A tryptophan on one helix of the target sits among aromatic and acidic side chains, facing the middle helix of a 94-residue, three-helix minibinder. The target is an AraC family transcriptional regulator from Haloferax elongans, or possibly one domain of it. All structures and binding effects here are computed rather than measured, and may be mistaken.

Target sequence: MDREPTTVVGIQTHYEGDDSIFEALWQEFGQRWDEFQSLATGDEAFGVMTDVDLETMEFDYTVGVAVDTPDEVPDELVTVDVPGGSYAVFETTLERFESDHEAVLSEWLPQSGYEHGASPEFELYGPEFESGDPTSAYDYYVPVTPTE

Starting binder: ESEFMRLLREARRDLRAAREAIREAGASRAVRRQYLVLVRPYNLIFFYYRYGYGGKDPDGVPDALVRVAREALAKIRALLREAEALRDAARRRQ

In silico complex, binder last:
């Protein structure tokens, strides 16, 4: 699937082994939901994984919404660019994510004519998503580039 | 302590232990990627608990969320055992 570039504005945290940051991140996002909806161009939410370092097992994670006017966002919020390009898109759930992700990377990708791209992986939670239901579906995006 | 919160506490403990064992062993990029893959589902459990359920009564969380937490813990424990074996092998080479 080809995407246009998307600017995401949200709350970012750095993971370096302290998983308590995820609880705080989602709590803050939920508390500020009305603010995020006032900035958003749509009714989707993003979870974006950036700056992945396999040597240190660290990454940045941003929860936010798509915007058209990044200049108008509060300074304390973070802006993350999701590059335009090709993505493998898979519908999944909390229950299925681990097996679906493994199947994408170990089964689908090697046979696809693509390889893993440099852009961020991200989750996209659409308007039909019900956050209290672990069987509720969301889309997961894996960046891809053609194998030479 | 509710079953859900116990599962999360144990998952948190075991994931940290796996991370430290992986680092001490000097484990491969493939093992480090396995670790990072498990961090994502664990993070999503907090998303569903805090954002969706509201984080109020951990005894009252949906059975499906408890099941997901139990499955996440099982996968984390499998990685921890692999990481411990790699660490122990590295120690024997000293």
């Amino acid at each position: 699937m080809d995407r246009e570039p998307t600017t995401v504005v949200g709350i970012q945290t750095h993971y370096e082994g302290d998983d308590s940051i995820f609880e705080a991140l989602w709590q803050e996002f939920g508390q500020r939901w009305d603010e995020f909806q006032s900035l958003a161009t749509g009714d989707e939410a993003f979870g974006v994984m950036t700056d992945v370092d396999l040597e240190t097992m660290e990454f940045d994670y941003t929860v936010g919404v798509a915007v058209d006017t990044p200049d108008e966002v509060p300074d304390e919020l973070v802006t993350v660019d999701v590059p335009g390009g090709s993505y493998a898109v898979f519908e999944t759930t909390l229950e299925r994510f681990e097996s679906d992700h493994e199947a994408v990377l170990s089964e689908w990708l090697p046979q696809s004519g693509y390889e893993h791209g440099a852009s961020p992986e991200f989750e996209l939670y659409g308007p039909e998503f019900e956050s209290g239901d672990p069987t509720s579906a969301y889309d997961y995006y894996v960046p891809v580039t053609p194998t030479e | 302590e509710s079953e859900f919160m116990r599962l999360l506490r144990e998952a948190r403990r075991d994931l940290r232990a796996a991370r430290e064992a992986i680092r001490e062993a000097g484990a491969s990029r493939a093992v480090r990627r396995q670790y990072l893959v498990l961090v994502r589902p664990y993070n999503l459990i907090f998303f569903y608990y805090r954002y969706g359920y509201g984080g109020k009564d951990p005894d009252g969380v949906p059975d499906a969320l408890v099941r997901v937490a139990r499955e996440a813990l099982a996968k984390i424990r499998a990685l921890l055992r692999e990481a411990e074996a790699l660490r122990d092998a590295a120690r024997r080479r000293q």

Each step modifies the baseline, the best design so far. Substitutions are carried forward only where stated.

## Step 1: R32A, L44E, F47M

The binder's Arg32 hydrogen-bonds to the backbone of target Glu55, while its Leu44 touches target Leu94 and Tyr138. Binder Phe47 lies against target Trp26, Tyr125, Phe129 and Ser131. The variant is predicted to engage the target less strongly than the baseline. Ala32 loses the hydrogen bond, Met47 touches only Trp26, and Glu44 bonds to Tyr138 but brings charge beside Leu94. Any of these could contribute.

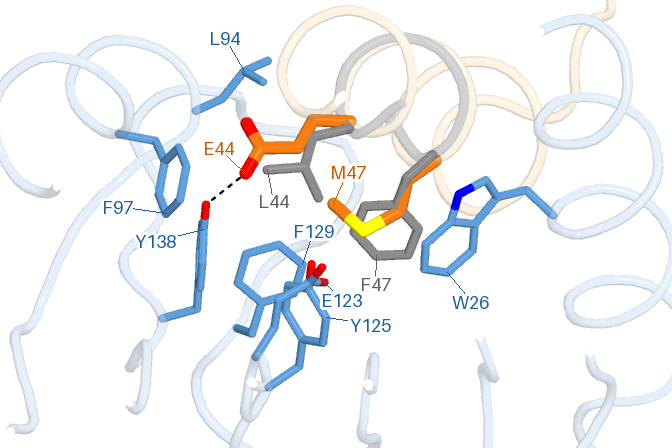
L44E and F47M near Trp26, Leu94 and Tyr138, with old side chains gray, new ones orange and target residues blue. Each close-up shows one of several predicted models, with close polar atoms joined by dashes; the description keeps to bonds found in a majority of the models.

## Step 2: R50Y

Binder Arg50 forms a salt bridge with target Glu23. The computed verdict on R50Y is neutral for binding. Tyr50 hydrogen-bonds to Glu23 and rests against target Trp26 and Gln27, which may offset the lost charge pair.

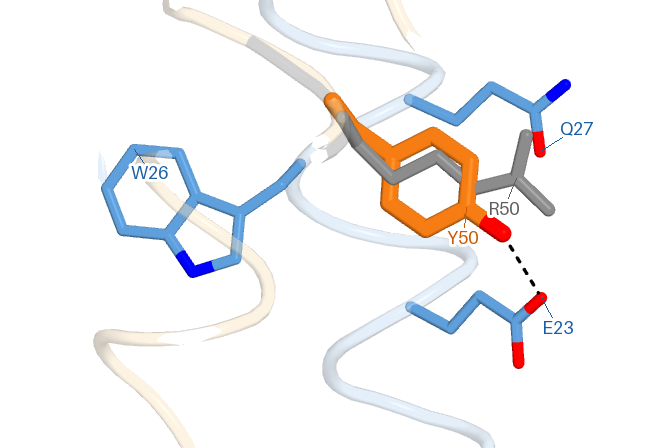
R50Y beside target Glu23, Trp26 and Gln27.

## Step 3: F47M

Now only binder Phe47 changes, in the aromatic cluster around target Trp26. Predicted affinity is maintained. Met47 still reaches target Trp26, Tyr125 and Phe129, so a flexible hydrophobic chain can apparently replace the ring. F47M alone therefore does not explain step 1.

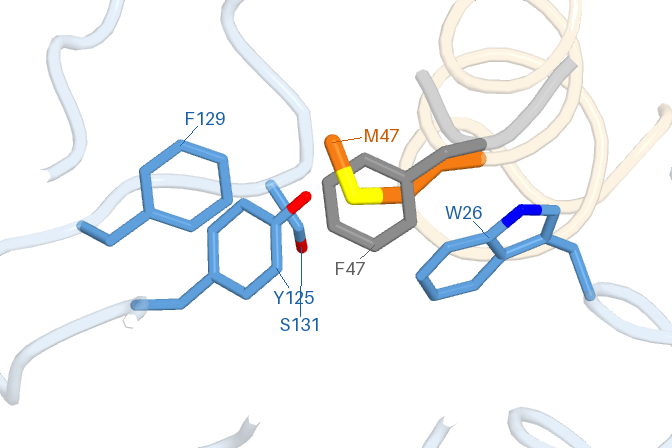
F47M among target Trp26, Tyr125, Phe129 and Ser131.

## Step 4: R33Q, R40E, Y51I

Binder Arg33 touches target Leu54, binder Arg40 pairs with target Glu123, and binder Tyr51 covers target Phe29, Gly30 and Ser131. In modelled binding, this set is a setback. Gln33 keeps its contact, Ile51 touches only target Trp26, and Glu40 puts negative charge next to Glu123. Repulsion is a plausible cause, though it is not tested separately.

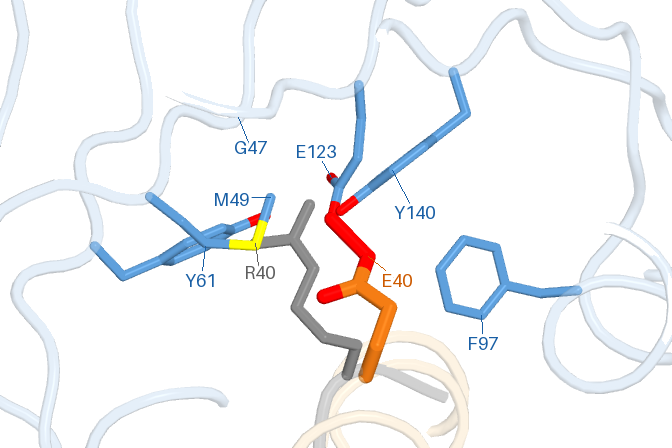
R40E near target Met49, Phe97 and Glu123.

## Step 5: F47M, Y48H, A64S

Binder Phe47 occupies the aromatic cluster, binder Tyr48 touches target Leu94, Phe129, Asp133 and Pro134, and binder Ala64 also meets Pro134. This variant is expected to bind more strongly and becomes the baseline, with all three substitutions.

Met47 and Ser64 preserve the old contacts. The smaller His48 lies along the target loop from Phe129 to Pro134 and hydrogen-bonds to the Gly132 backbone. That fit may explain the gain, since F47M alone is predicted to be neutral, but Ser64 or the combination could also matter.

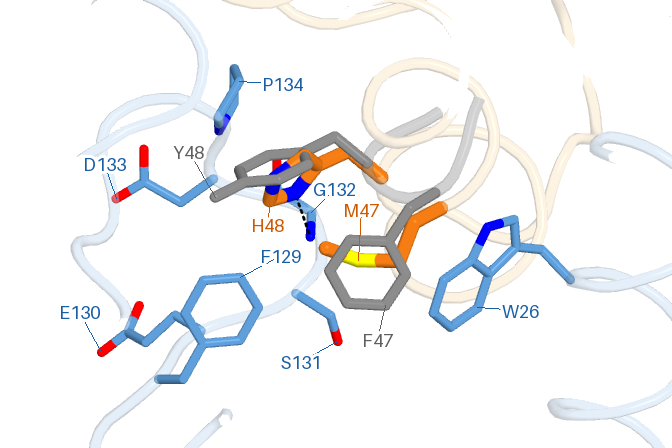
Y48H and F47M beside target Trp26 and the loop from Phe129 to Pro134.

## Step 6: V37F, N43W, H48N

Binder Val37 touches target Phe97 and Glu98, and binder Asn43 hydrogen-bonds to target Trp26. Binder His48 follows the loop around target Gly132. Together, the substitutions are predicted to destabilize binding. Phe37 contacts target His101 and Leu105 instead, Trp43 lacks the bond to Trp26, and Asn48 bonds to the loop backbone but covers less of it. Their separate effects are unresolved.

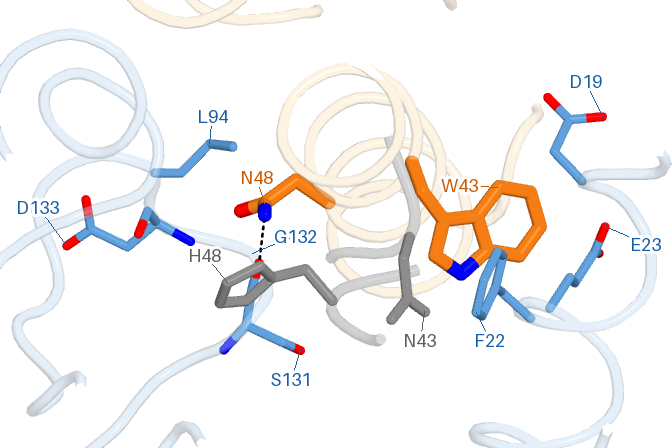
H48N and N43W with target Phe22, Leu94 and Ser131 to Asp133.

## Step 7: R12H, F46L, R67E

The binder's Arg12 and Arg67 form salt bridges with target Asp19 and Glu95, respectively, and its Phe46 rests on target Phe22 and Glu23. Computed affinity worsens. Leu46 keeps both neighbours, but His12 only grazes the target and Glu67 has no lasting contact. Losing positive charge against this acidic surface is a likely reason.

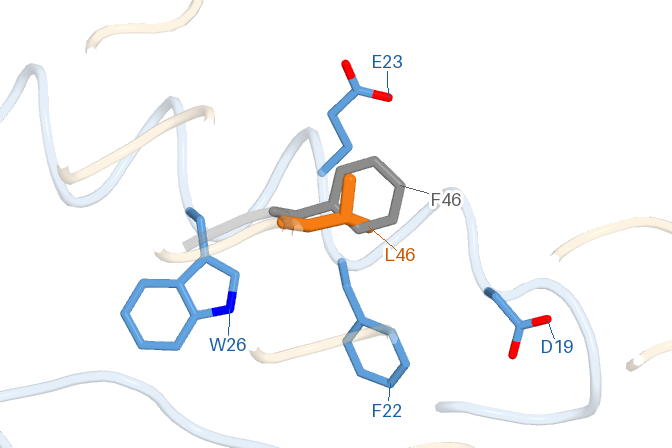
F46L next to target Phe22 and Glu23.

## Step 8: L65V

Leu65, on the binder's third helix, touches target Pro134. For predicted binding, L65V is a move backward. Val65 still meets Pro134, but binder residues 44, 47 and 48 each lose some contact. Leucine may help support that neighbouring stretch of the middle helix.

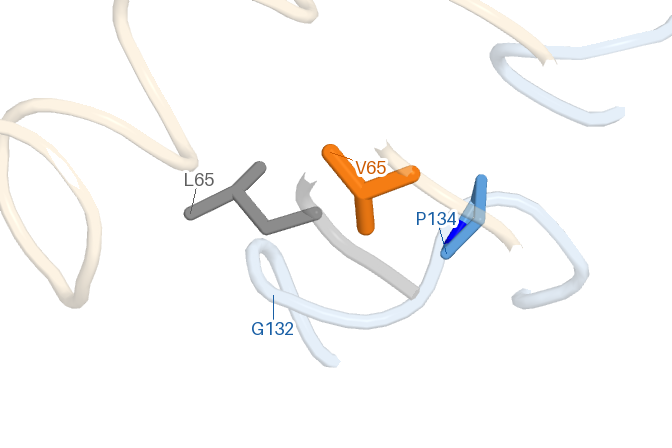
L65V near target Gly132 and Pro134.

## Step 9: L36F

Binder Leu36 nestles against target Met57 and Phe59. The L36F variant is predicted to engage the target far less strongly. Phe36 keeps those neighbours and adds target Val52 and Leu54, so the contacts do not explain the loss. The ring may be too bulky to sit comfortably.

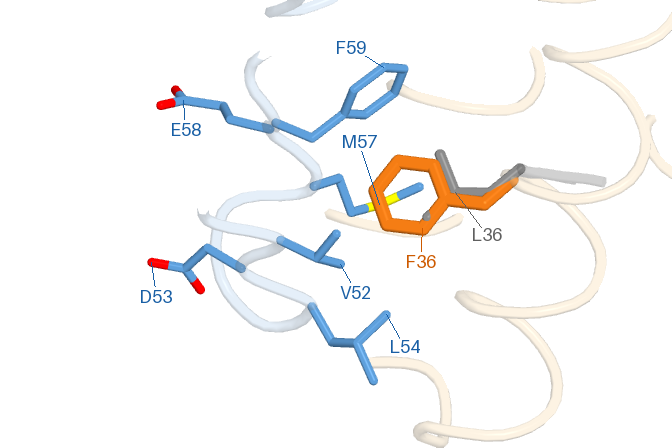
L36F among target Val52, Leu54, Met57 and Phe59.

## Step 10: R19F, I45T, F46Y

Binder Arg19 hydrogen-bonds to the backbone of target Glu16, Thr56 and Met57. Binder Ile45 touches target Leu94, and binder Phe46 meets target Phe22 and Glu23. The modelled effect is strongly destabilizing for binding. The binder shifts on the target, Phe19 touches only Met57, and neither Thr45 nor Tyr46 holds a contact. Phenylalanine cannot replace arginine's hydrogen bonds, but all three substitutions may share responsibility.

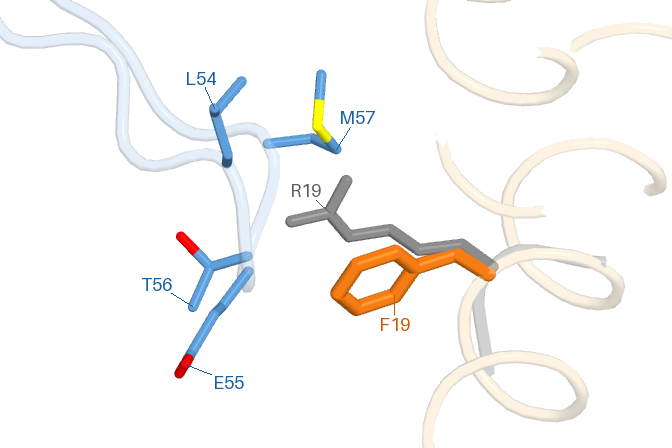
R19F near target Thr56 and Met57, with the old binder superimposed on the new pose.

## Step 11: Y51M

Binder Tyr51 now lies against target Trp26, Phe29, Gly30 and Ser131. With Y51M, predicted affinity improves, and the substitution joins the baseline. Met51 trades Ser131 for target Trp33, while binder Arg50 gains a hydrogen bond to target Gln27. A long, flexible, nonpolar chain probably follows this aromatic helix face better than a rigid ring.

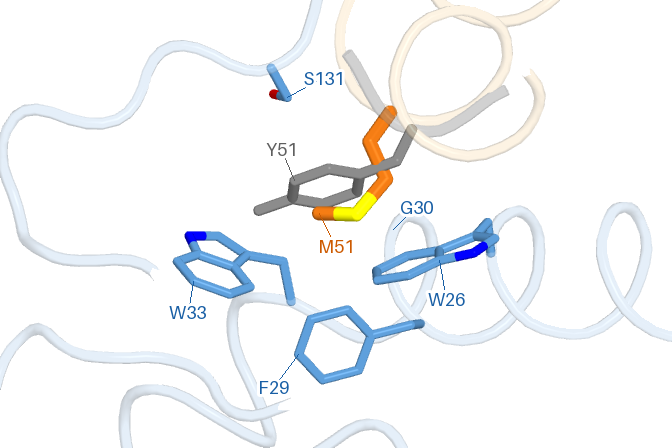
Y51M against target Trp26, Phe29, Gly30 and Trp33.

## Step 12: M47V

Binder Met47 spans target Trp26, Tyr125, Phe129 and Ser131. In computed binding, M47V falls behind the baseline. Val47 touches only target Phe22 and Trp26. It seems too short to cross the cluster as methionine and phenylalanine do.

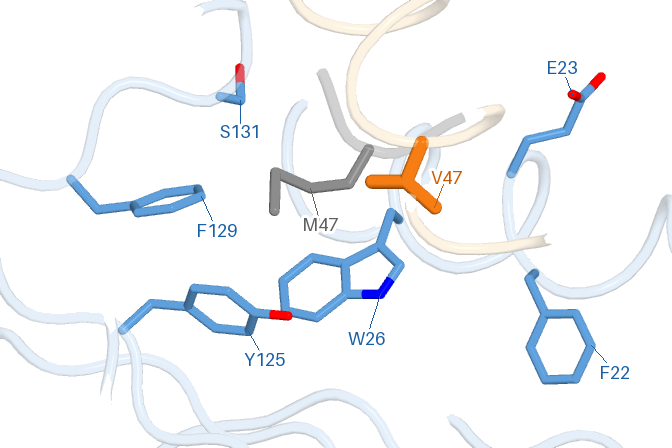
M47V with target Phe22, Trp26, Tyr125 and Phe129.

## Step 13: Y35K

Binder Tyr35 hydrogen-bonds to target Tyr15 and lies against both it and target Met57. The Y35K variant is expected to bind much more weakly. Lys35 makes no persistent contact. The ring and hydroxyl probably supply a fit that positive charge cannot replace, even on an acidic target.

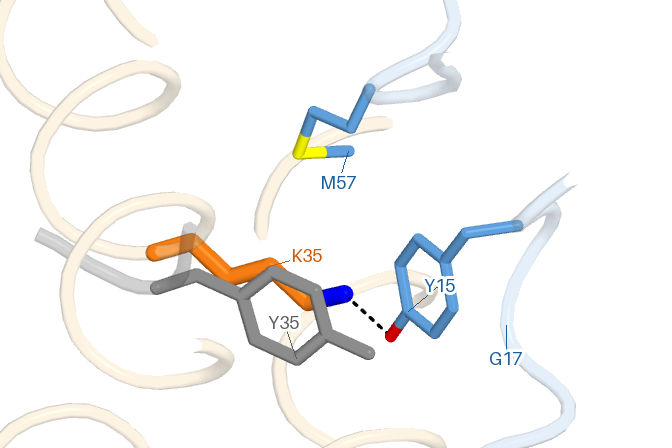
Y35K near target Tyr15 and Met57.

## Step 14: I22V, F46V, R50Y

Binder Ile22 touches target Met57, and binder Phe46 touches target Phe22 and Glu23. Binder Arg50 makes polar bonds to target Glu23 and Gln27. The predicted verdict is neutral for binding. Both valines keep their predecessors' neighbours, and Tyr50 stays against the target helix without those bonds. These positions appear tolerant, although opposing effects could cancel.

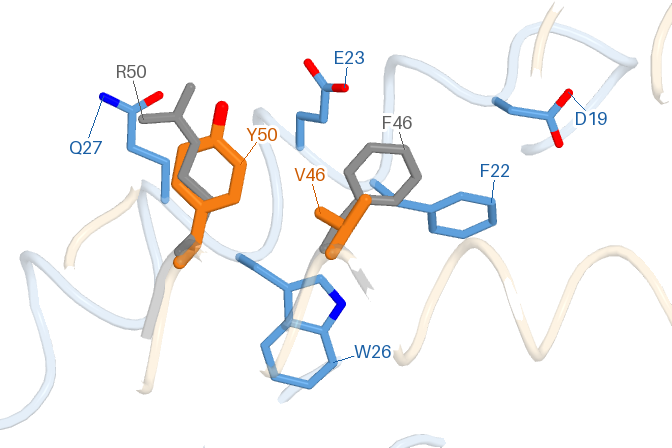
R50Y and F46V along target Phe22, Glu23, Trp26 and Gln27.

## Step 15: M51S

Binder Met51 covers target Trp26, Phe29, Gly30 and Trp33. With M51S, modelled affinity declines. Ser51 merely brushes the target and loses Phe29 and Trp33, supporting the inference that this position needs nonpolar reach.

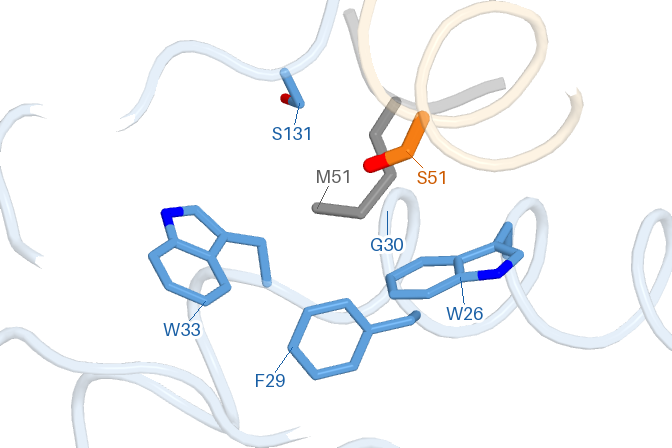
M51S facing target Trp26, Phe29, Gly30 and Trp33.

## Step 16: N43W

Binder Asn43 touches target Phe22 and hydrogen-bonds to target Trp26. In terms of predicted binding, N43W alone is a large step backward. Trp43 reaches target Tyr15 and Phe59 but loses the hydrogen bond, and binder Val37, Val39 and Pro41 all lose contacts. The large ring probably crowds a place suited to a small polar group, and may also have contributed in step 6.

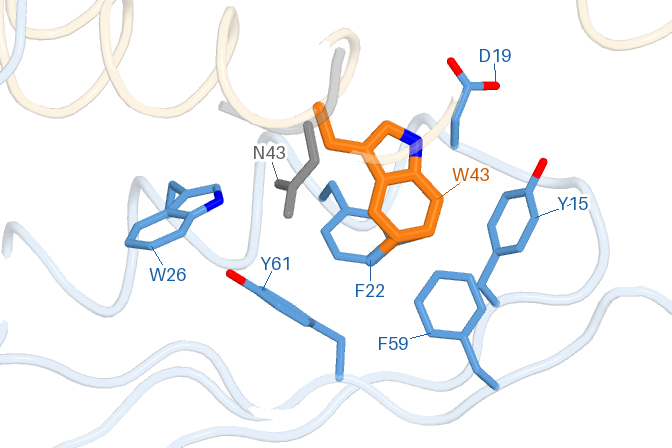
N43W among target Tyr15, Phe22, Trp26 and Phe59.

## Step 17: L36I

This substitution returns to binder Leu36, beside target Met57 and Phe59. The L36I variant is computed to engage the target about as strongly as the baseline. Ile36 retains both neighbours and adds target Met49. Together with L36F, this suggests a preference for a medium-sized aliphatic side chain.

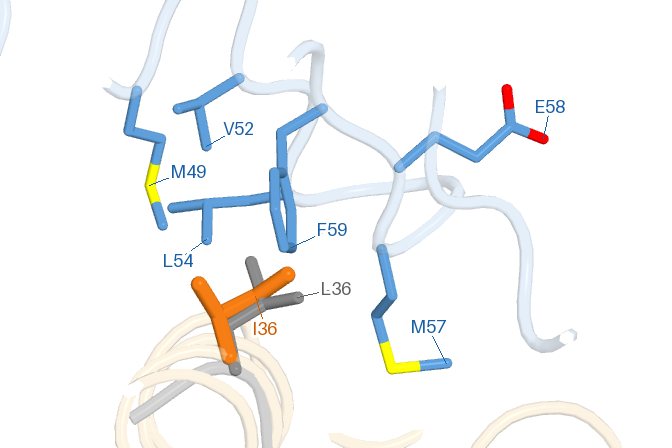
L36I beside target Met49, Met57 and Phe59.

## Step 18: R19S, V39Y, R40F

Binder Arg19 bonds to the target backbone, and binder Val39 sits against target Tyr15, Phe22 and Phe59. Binder Arg40 pairs with target Glu123 and hydrogen-bonds to target Tyr140. The set is predicted to destabilize binding severely. Ser19 scarcely reaches target Met57, Tyr39 loses Tyr15, and Phe40 keeps the packing but neither polar bond. Losing the arginines' bonds is a plausible cause, though added bulk at position 39 could also matter.

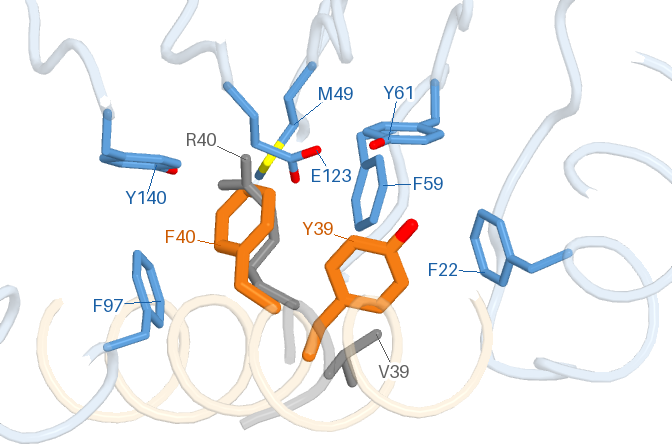
R40F and V39Y near target Phe22, Phe59, Glu123 and Tyr140.

## The resulting design

The best design is the baseline from step 11, carrying F47M, Y48H, Y51M and A64S. It is predicted to bind far better than the starting binder, with a confidently modelled interface.

Final binder: ESEFMRLLREARRDLRAAREAIREAGASRAVRRQYLVLVRPYNLIFMHYRMGYGGKDPDGVPDSLVRVAREALAKIRALLREAEALRDAARRRQ

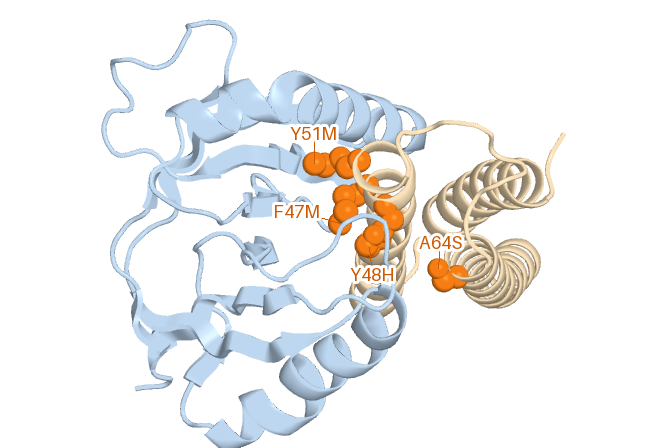
The final complex, with the target pale blue, the binder pale orange and the substituted side chains as orange spheres.

## What the target wants

The predictions favor an interface carried by the binder's middle helix. Around target Trp26, they favor methionine or phenylalanine at binder position 47, methionine at 51 and the small, hydrogen-bonding Asn43. Toward target Tyr15, Met57 and Phe59, they favor tyrosine at binder position 35 and leucine or isoleucine at 36. On the third helix, leucine is preferred to valine at 65.

Evidence from combined substitutions is less certain. It supports binder His48 along the target's Gly132 loop, binder Arg19 against the target backbone, and binder Arg12, Arg40 and Arg67 opposite target Asp19, Glu123 and Glu95. Binder position 50 accepts arginine or tyrosine, and positions 22 and 46 appear to tolerate valine.

The predictions argue against large rings at binder positions 36 and 43, short side chains at 47 and 51, lysine at 35 and, more tentatively, acidic residues facing the target's own. Touching more target residues does not ensure better predicted binding when the side chain's size or chemistry is a poor match.